# Mutating a minibinder against a Providencia TetR regulator

An isoleucine sits among valines, a proline and charged side chains on a helix near the N terminus of the target, a TetR family transcriptional regulator from Providencia. The starting design, a 68-residue minibinder, gathered side chains from its first and third helices around this residue. All structures and mutation effects described here were computed, and none was measured experimentally.

Target sequence: MPNNTESKQTRGRPSVPEVILKEKIMNAALDSLLEDGYQLTSIDNVAKRAGVAKKTIYRFIENREALIERVVLSWTDSFVPLFEQTATTRDELFHLLQNNLELIGKTVLSQKAVGLYRLLQTEFLHKDVLLEKYQQNGIERSRQLLTQWLAHHAQEKIIAHHDFTIISDLILSMAIAEPLRQISLGLSPAGLTSPLKQRIQHVIDFCRSIT

Starting binder: MSEGQYSRDELREFFGDFMSGEALERAVDRVTAAEDEAEANGDSDDDIQKAGVKAAERVLMWNRILSQ

Folding the sequences together gives this model.
């Protein structure tokens, strides 16, 4: 008997085709939110954009609000592997930090990410729930990843001990939150621009001076 | 190749909506390499499948970042 059944039929277990399908659905949902707005983003419309049946979406997403939450989570899920790399020297730590901040910036300061950020500032049903999830799964999660990553390096005696919850908050505020404010107000272009890279370098220089 | 691994042509079909050309071949290479490494380590069929899934998720994550 063919016996790859368990590896391809495990209930609730992702497979490569299911990972691909989730990506298509999330891309369609984000595009619908940005192009059609919150009111017109329905499970029906997302299914049409993704080229899948509605029941296929319901396997992963309970409702429209869960769909938006999943889009936000997909961005911060992208940061997890960045903080799995650790440094063995002080110089390596700051090169990794700069690279990680640049990749975080490329993600959360992209035109699409800023578009969603602006959407979350408008009025719609269940806004409070989605904002709580954005704070929990976006802002706080990113800070905790950086906090734990820095604390690891202090434990390994690569940098001095500090209150890394505070330092991480300051780093992300300087490197990400202020650029986000400028971009969302239309005062700067979205994306990982040369001015943003230079700002991140200044944040790194500051971090080197205090750690 | 153990049961649960995907052929390179299947992987090309899976990733083809997101990337093409050299990027597509690199994605296929990374998934295949993850599965081959797990198999060489003597991992179970389930763990070989998990390695492929993890590699695919990472490929898609990097595609999201780099295509911004």

Each mutant was built from and compared with the best design so far, called the reference. Residues belong to the binder unless marked as the target's.

## F18L

F18L, in helix 1, raised predicted affinity. Leucine lay against target I20, E23 and K24 just as phenylalanine had, so a smaller aliphatic group may have fitted their nonpolar portions more comfortably. Elsewhere, R64 gained contact with target W75 and lost a hydrogen bond to the target S74 backbone. This mutant became the reference.

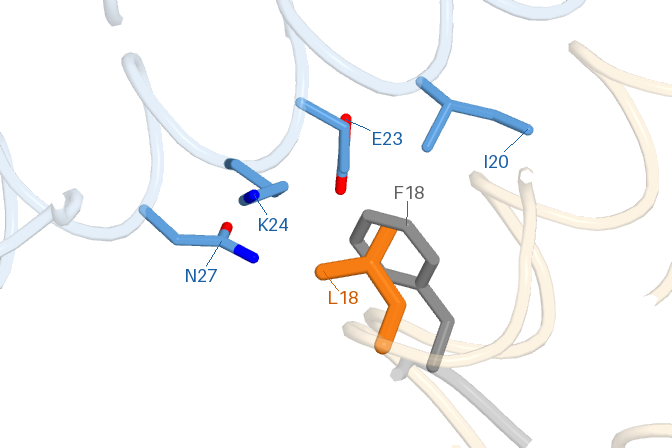
F18L, with the old side chain in gray, the new one in orange, and target I20, E23, K24 and N27 in blue. The close-ups each come from a single predicted structure, whose polar contacts are dashed; a bond that most other predictions lack is treated as absent in the text.

## E10P, E13D and K54A

Together, E10P, E13D and K54A gave a predicted loss. Shortening E13 removed its contact with target M1, and alanine at 54 abolished a salt bridge to target E84. Position 10 had no steady partner, but proline may have strained helix 1. Any of the three could have been responsible.

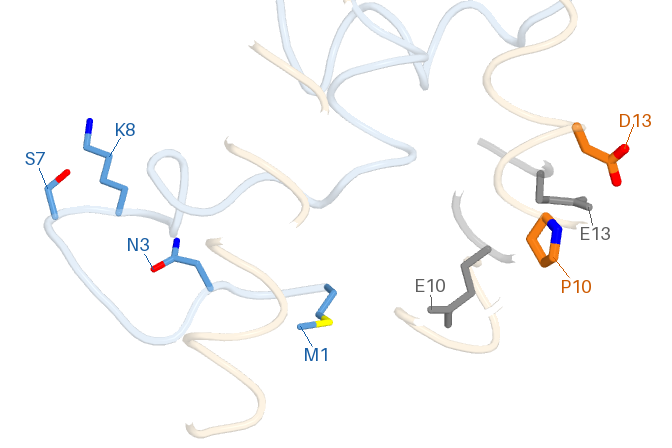
E13D and E10P, shown with target M1, N3, S7 and K8.

## E3Q, K54M and M61H

Predicted affinity was lower with E3Q, K54M and M61H. In helix 3, histidine extended position 61's reach from target S78 to target D77 and P81 as well, but the binder shifted. The salt bridge from K54 to target E84 disappeared again, as did E3's faint contact with target K8. Broader contact at one position did not ensure a better interface.

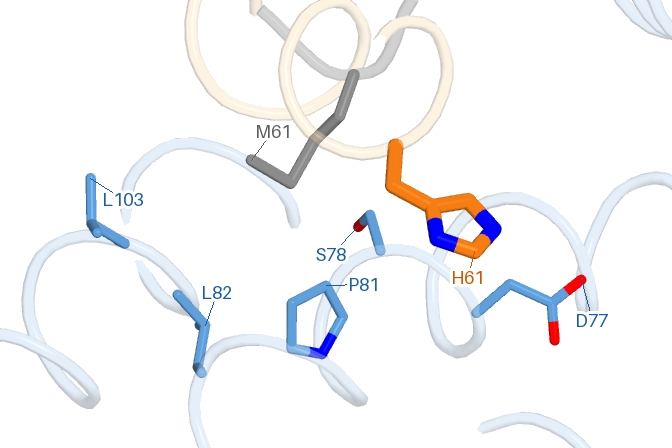
M61H among target D77, S78, P81, L82 and L103.

## L11V and R64N

The pair L11V and R64N was predicted to be damaging. R64, in helix 3, had formed a salt bridge with target E23 and rested against target W75, whereas the shorter, neutral asparagine offered only a hydrogen bond to that glutamate. Losing the charge pair was a plausible cause, although L11V also removed a marginal contact with target V16.

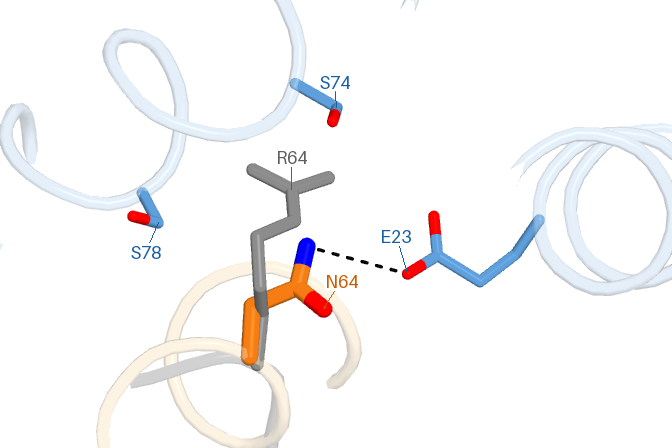
R64N near target E23, S74 and S78, with the old binder laid onto the new pose.

## D36E

D36E left predicted affinity essentially unchanged. Neither acid at this helix 2 position engaged the target steadily, so the extra methylene probably had little to affect. The reference was retained.

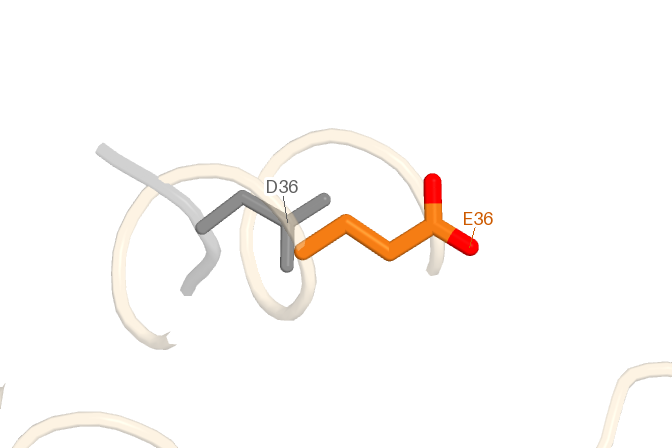
D36E, with no target residue close enough to be drawn.

## E3P and F14W

Combining E3P with F14W produced a predicted gain. In helix 1, F14 had touched target P17, and the larger tryptophan spanned both target P17 and I20. Proline in the opening loop gave up a glancing contact with target K8. Fuller coverage of the hydrophobic patch may have helped, but neither mutation was tested alone. Both were carried forward.

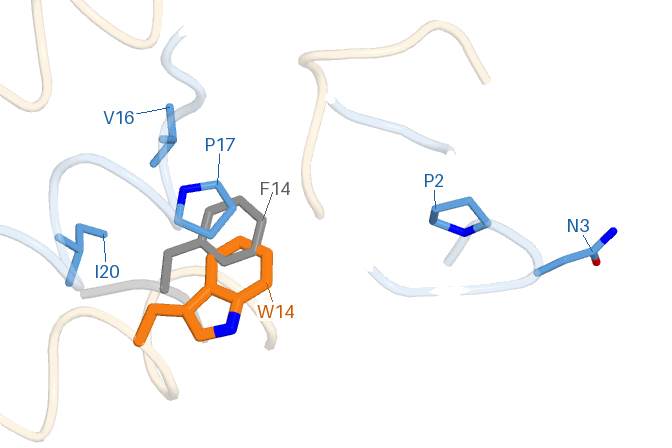
F14W beside target V16, P17 and I20.

## M1P and Q49H

M1P with Q49H was predicted to be tolerated, with no advantage. Position 1 stayed free of steady contacts. In helix 3, histidine preserved glutamine's hydrogen bond to the target P14 backbone and also leaned on target R13 and S15, while W14 traded target I20 for target V16. These changes may have offset each other, and the reference stood.

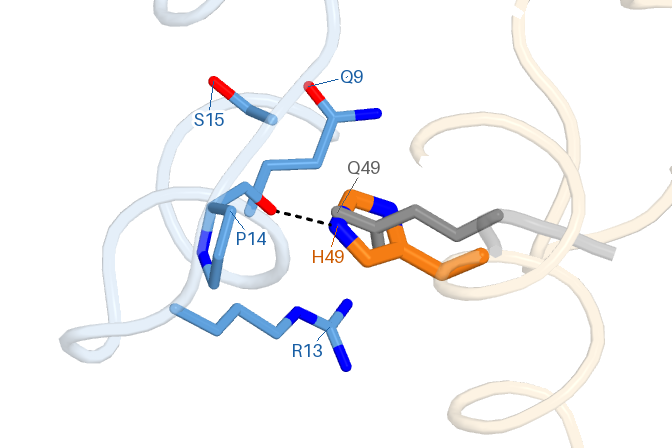
Q49H with target Q9, R13, P14 and S15.

## W14F and V53E

Little changed in predicted affinity with W14F and V53E. The binder shifted, and the restored phenylalanine touched target S15, V16, P17 and I20. Position 53, in helix 3, left target P14, S15 and V16 for target P17. Tryptophan thus seemed dispensable in this combination, though it remained in the reference.

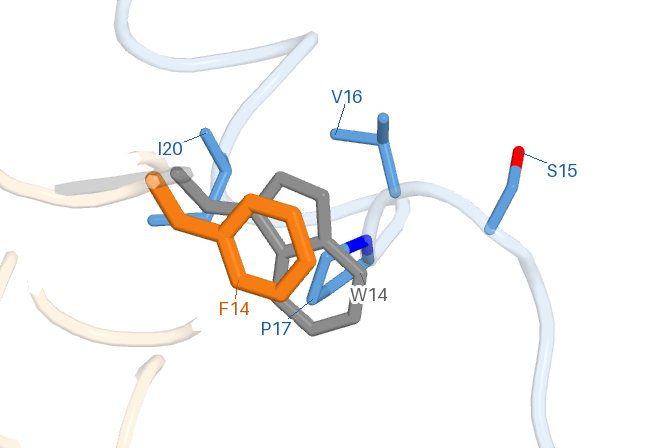
W14F against target S15, V16, P17 and I20.

## D17E

On its own, D17E lowered predicted affinity. Both acids formed a salt bridge from helix 1 to target K24, so the direct contacts did not explain the loss. The binder moved, however, separating V53 from target V16 and R64 from target W75. Accommodating the longer side chain may have disturbed the fit elsewhere.

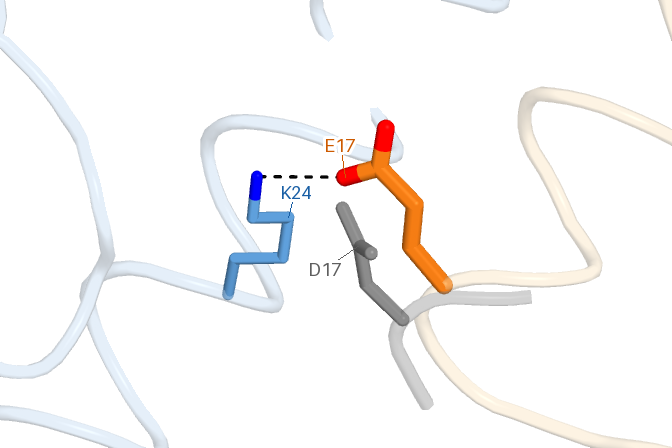
D17E next to target K24.

## W14L and L60Y

A large predicted loss followed W14L and L60Y. The mutant could not be placed reliably on the target, leaving its contacts unknown. In the reference, W14 had covered target P17 and I20, while L60 in helix 3 nestled against target V19, I20 and E23. Tyrosine may have been too bulky there, leucine too small at 14, or both.

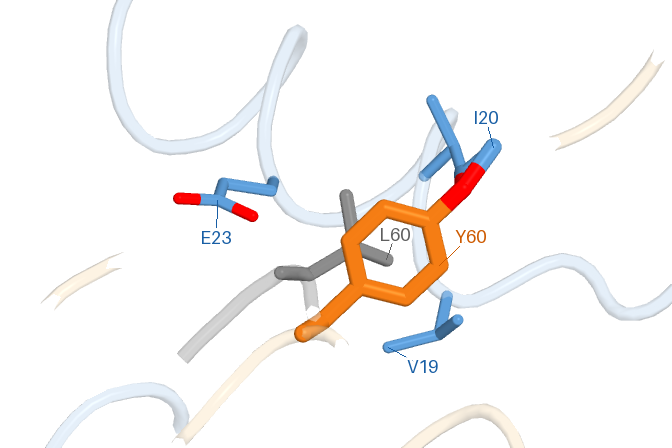
L60Y, shown with target V19, I20 and E23.

## G52A

G52A was predicted to be damaging. This helix 3 glycine had only grazed target V16, and alanine found no steady partner. The binder shifted, with Y6 leaving target V16 and P17 for target R13 and P14. Even a methyl group may have crowded the original arrangement.

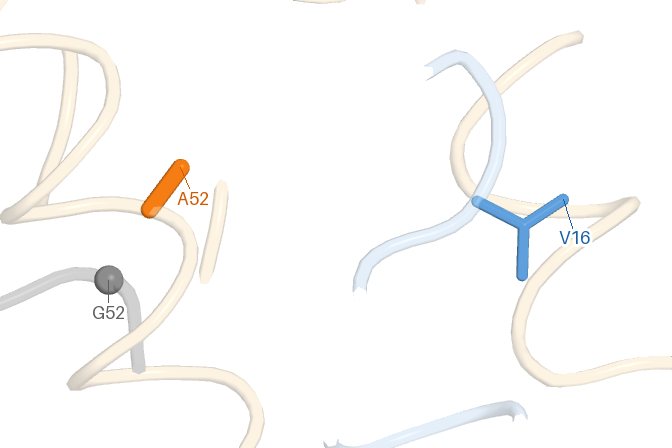
G52A near target V16.

## F15L, E57M and W62M

Predicted affinity was higher with F15L, E57M and W62M. Leucine kept position 15 on target I20, position 57 moved from target V19 to target D77, and M62 only brushed target L103, where tryptophan had rested. Removing a negative charge near the acidic target D77 may have helped, although no mutant separated the three effects. This became the reference.

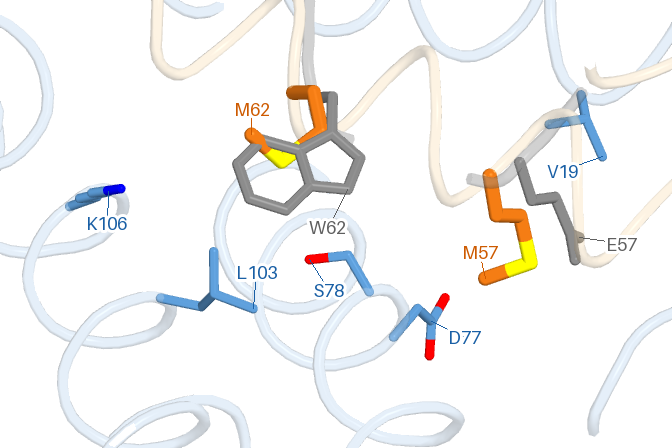
E57M and W62M with target V19, D77, S78, L103 and K106.

## Q5R and Q49H

Q5R plus Q49H caused a large predicted loss. Loop position 5 had no steady partner before or after. H49 kept the hydrogen bond to the target P14 backbone and added contact with target R13 and S15, while V53 lost target V16. These modest changes did not account for so steep a drop.

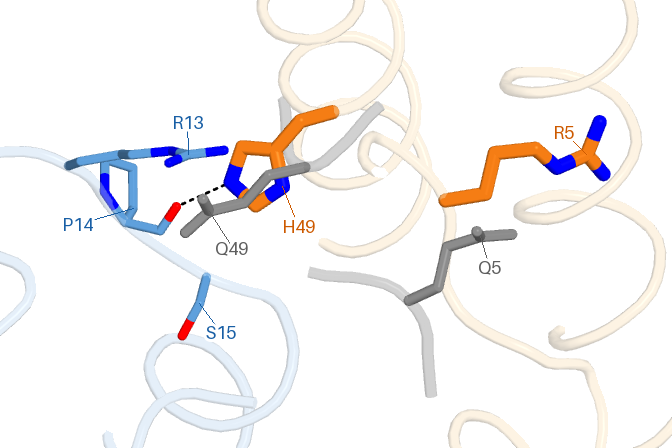
Q49H and Q5R, shown with target R13, P14 and S15.

## D17E and M57E

With D17E and M57E, predicted affinity was far lower. The salt bridge to target K24 survived, but the restored E57 turned from target D77 back to target V19. W14 also lost target I20, and Q49 its hydrogen bond to target P14. Repulsion from target D77 may have compounded the penalty seen earlier for D17E.

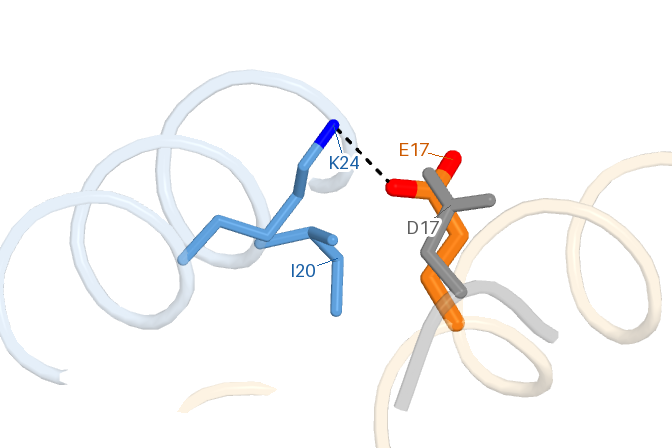
D17E beside target I20 and K24.

## D17E and Q49H

Pairing D17E with Q49H was predicted to be severely damaging. Both positions kept their polar links, to target K24 and P14 respectively, and H49 added contact with target S15. However, W14 parted from target I20, V53 from target V16 and M61 from target F79, suggesting that the polar links persisted at the expense of hydrophobic fit.

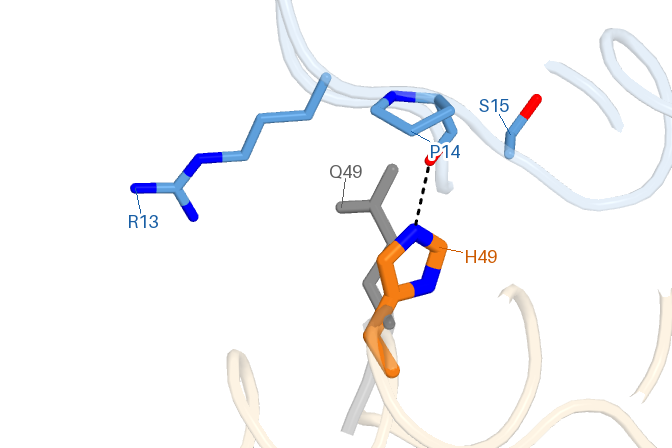
Q49H alongside target R13, P14 and S15.

## Q5R, Q49H and M57E

The combination of Q5R, Q49H and M57E sharply lowered predicted affinity. R5 found no steady partner, H49 held the target P14 backbone while touching target S15, and position 57 again exchanged target D77 for target V19. A new hydrogen bond from R64 to target S78 apparently could not compensate.

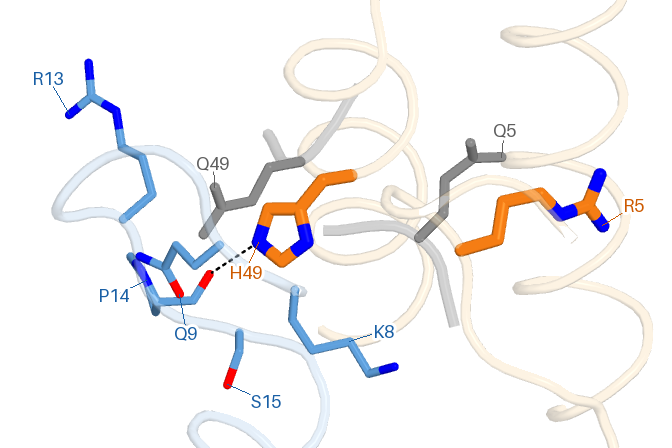
Q49H and Q5R with target K8, Q9, R13, P14 and S15.

## Q49H and M57E

Q49H and M57E gave a large predicted loss even without Q5R. Histidine touched target S15 but lacked glutamine's hydrogen bond to target P14, and E57 returned to target V19. Every mutant of this reference containing Q49H fared much worse, so its earlier tolerance may have depended on the surrounding sequence, though it was never tested alone.

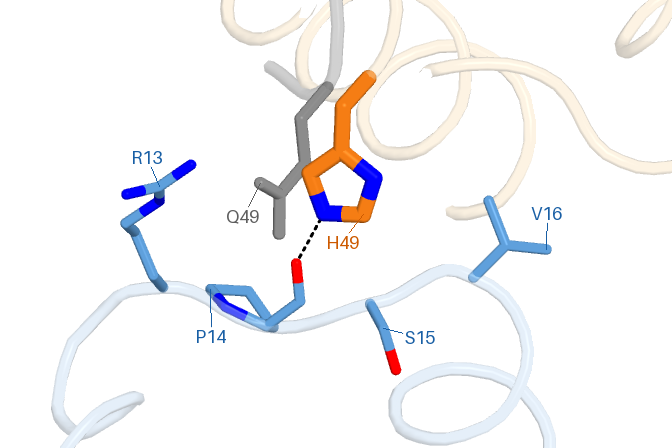
Q49H near target R13, P14, S15 and V16.

## The final design

The best design carried E3P, F14W, F15L, F18L, E57M and W62M. Its predicted affinity was far higher than that of the start, and its interface was modelled with confidence.

Final binder: MSPGQYSRDELREWLGDLMSGEALERAVDRVTAAEDEAEANGDSDDDIQKAGVKAAMRVLMMNRILSQ

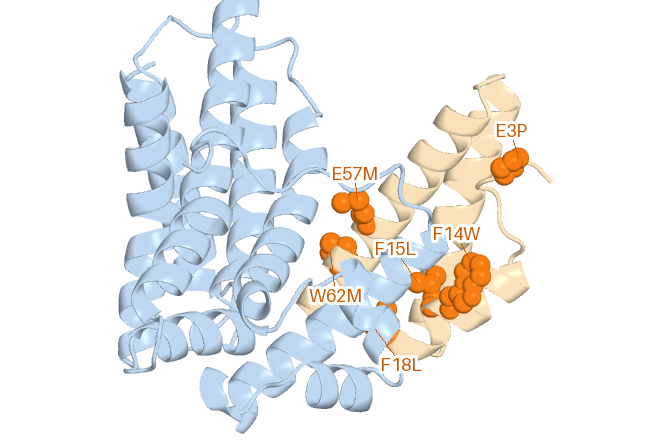
The final complex, with the target in pale blue, the binder in pale orange, and side chains that differ from the start as orange spheres.

## What this target wants from a binder

The predictions favored hydrophobic cover over target V16, P17, V19 and I20, supplied by Y6, an aromatic residue at 14, and aliphatic L15, V53, A56 and L60. Beside target E23 and K24, leucine was preferred to phenylalanine at 18, the only predicted gain traced to a single mutation.

Complementary charges bordered this patch, with the short acid D17 meeting target K24 and the long, basic R64 meeting target E23. Glutamines at 49 and 68 supplied hydrogen bonds to the target P14 backbone and target S110. Helix 3 also laid uncharged M57 against target D77, M61 against target S78, F79 and L103, and I65 against target K106.

The predictions argued most directly against lengthening D17 or enlarging G52. On evidence from combined mutations only, they also disfavored removing the charge at 54 or 64, pairing W14L with L60Y, and placing histidine at 49 or glutamate at 57 in the final sequence.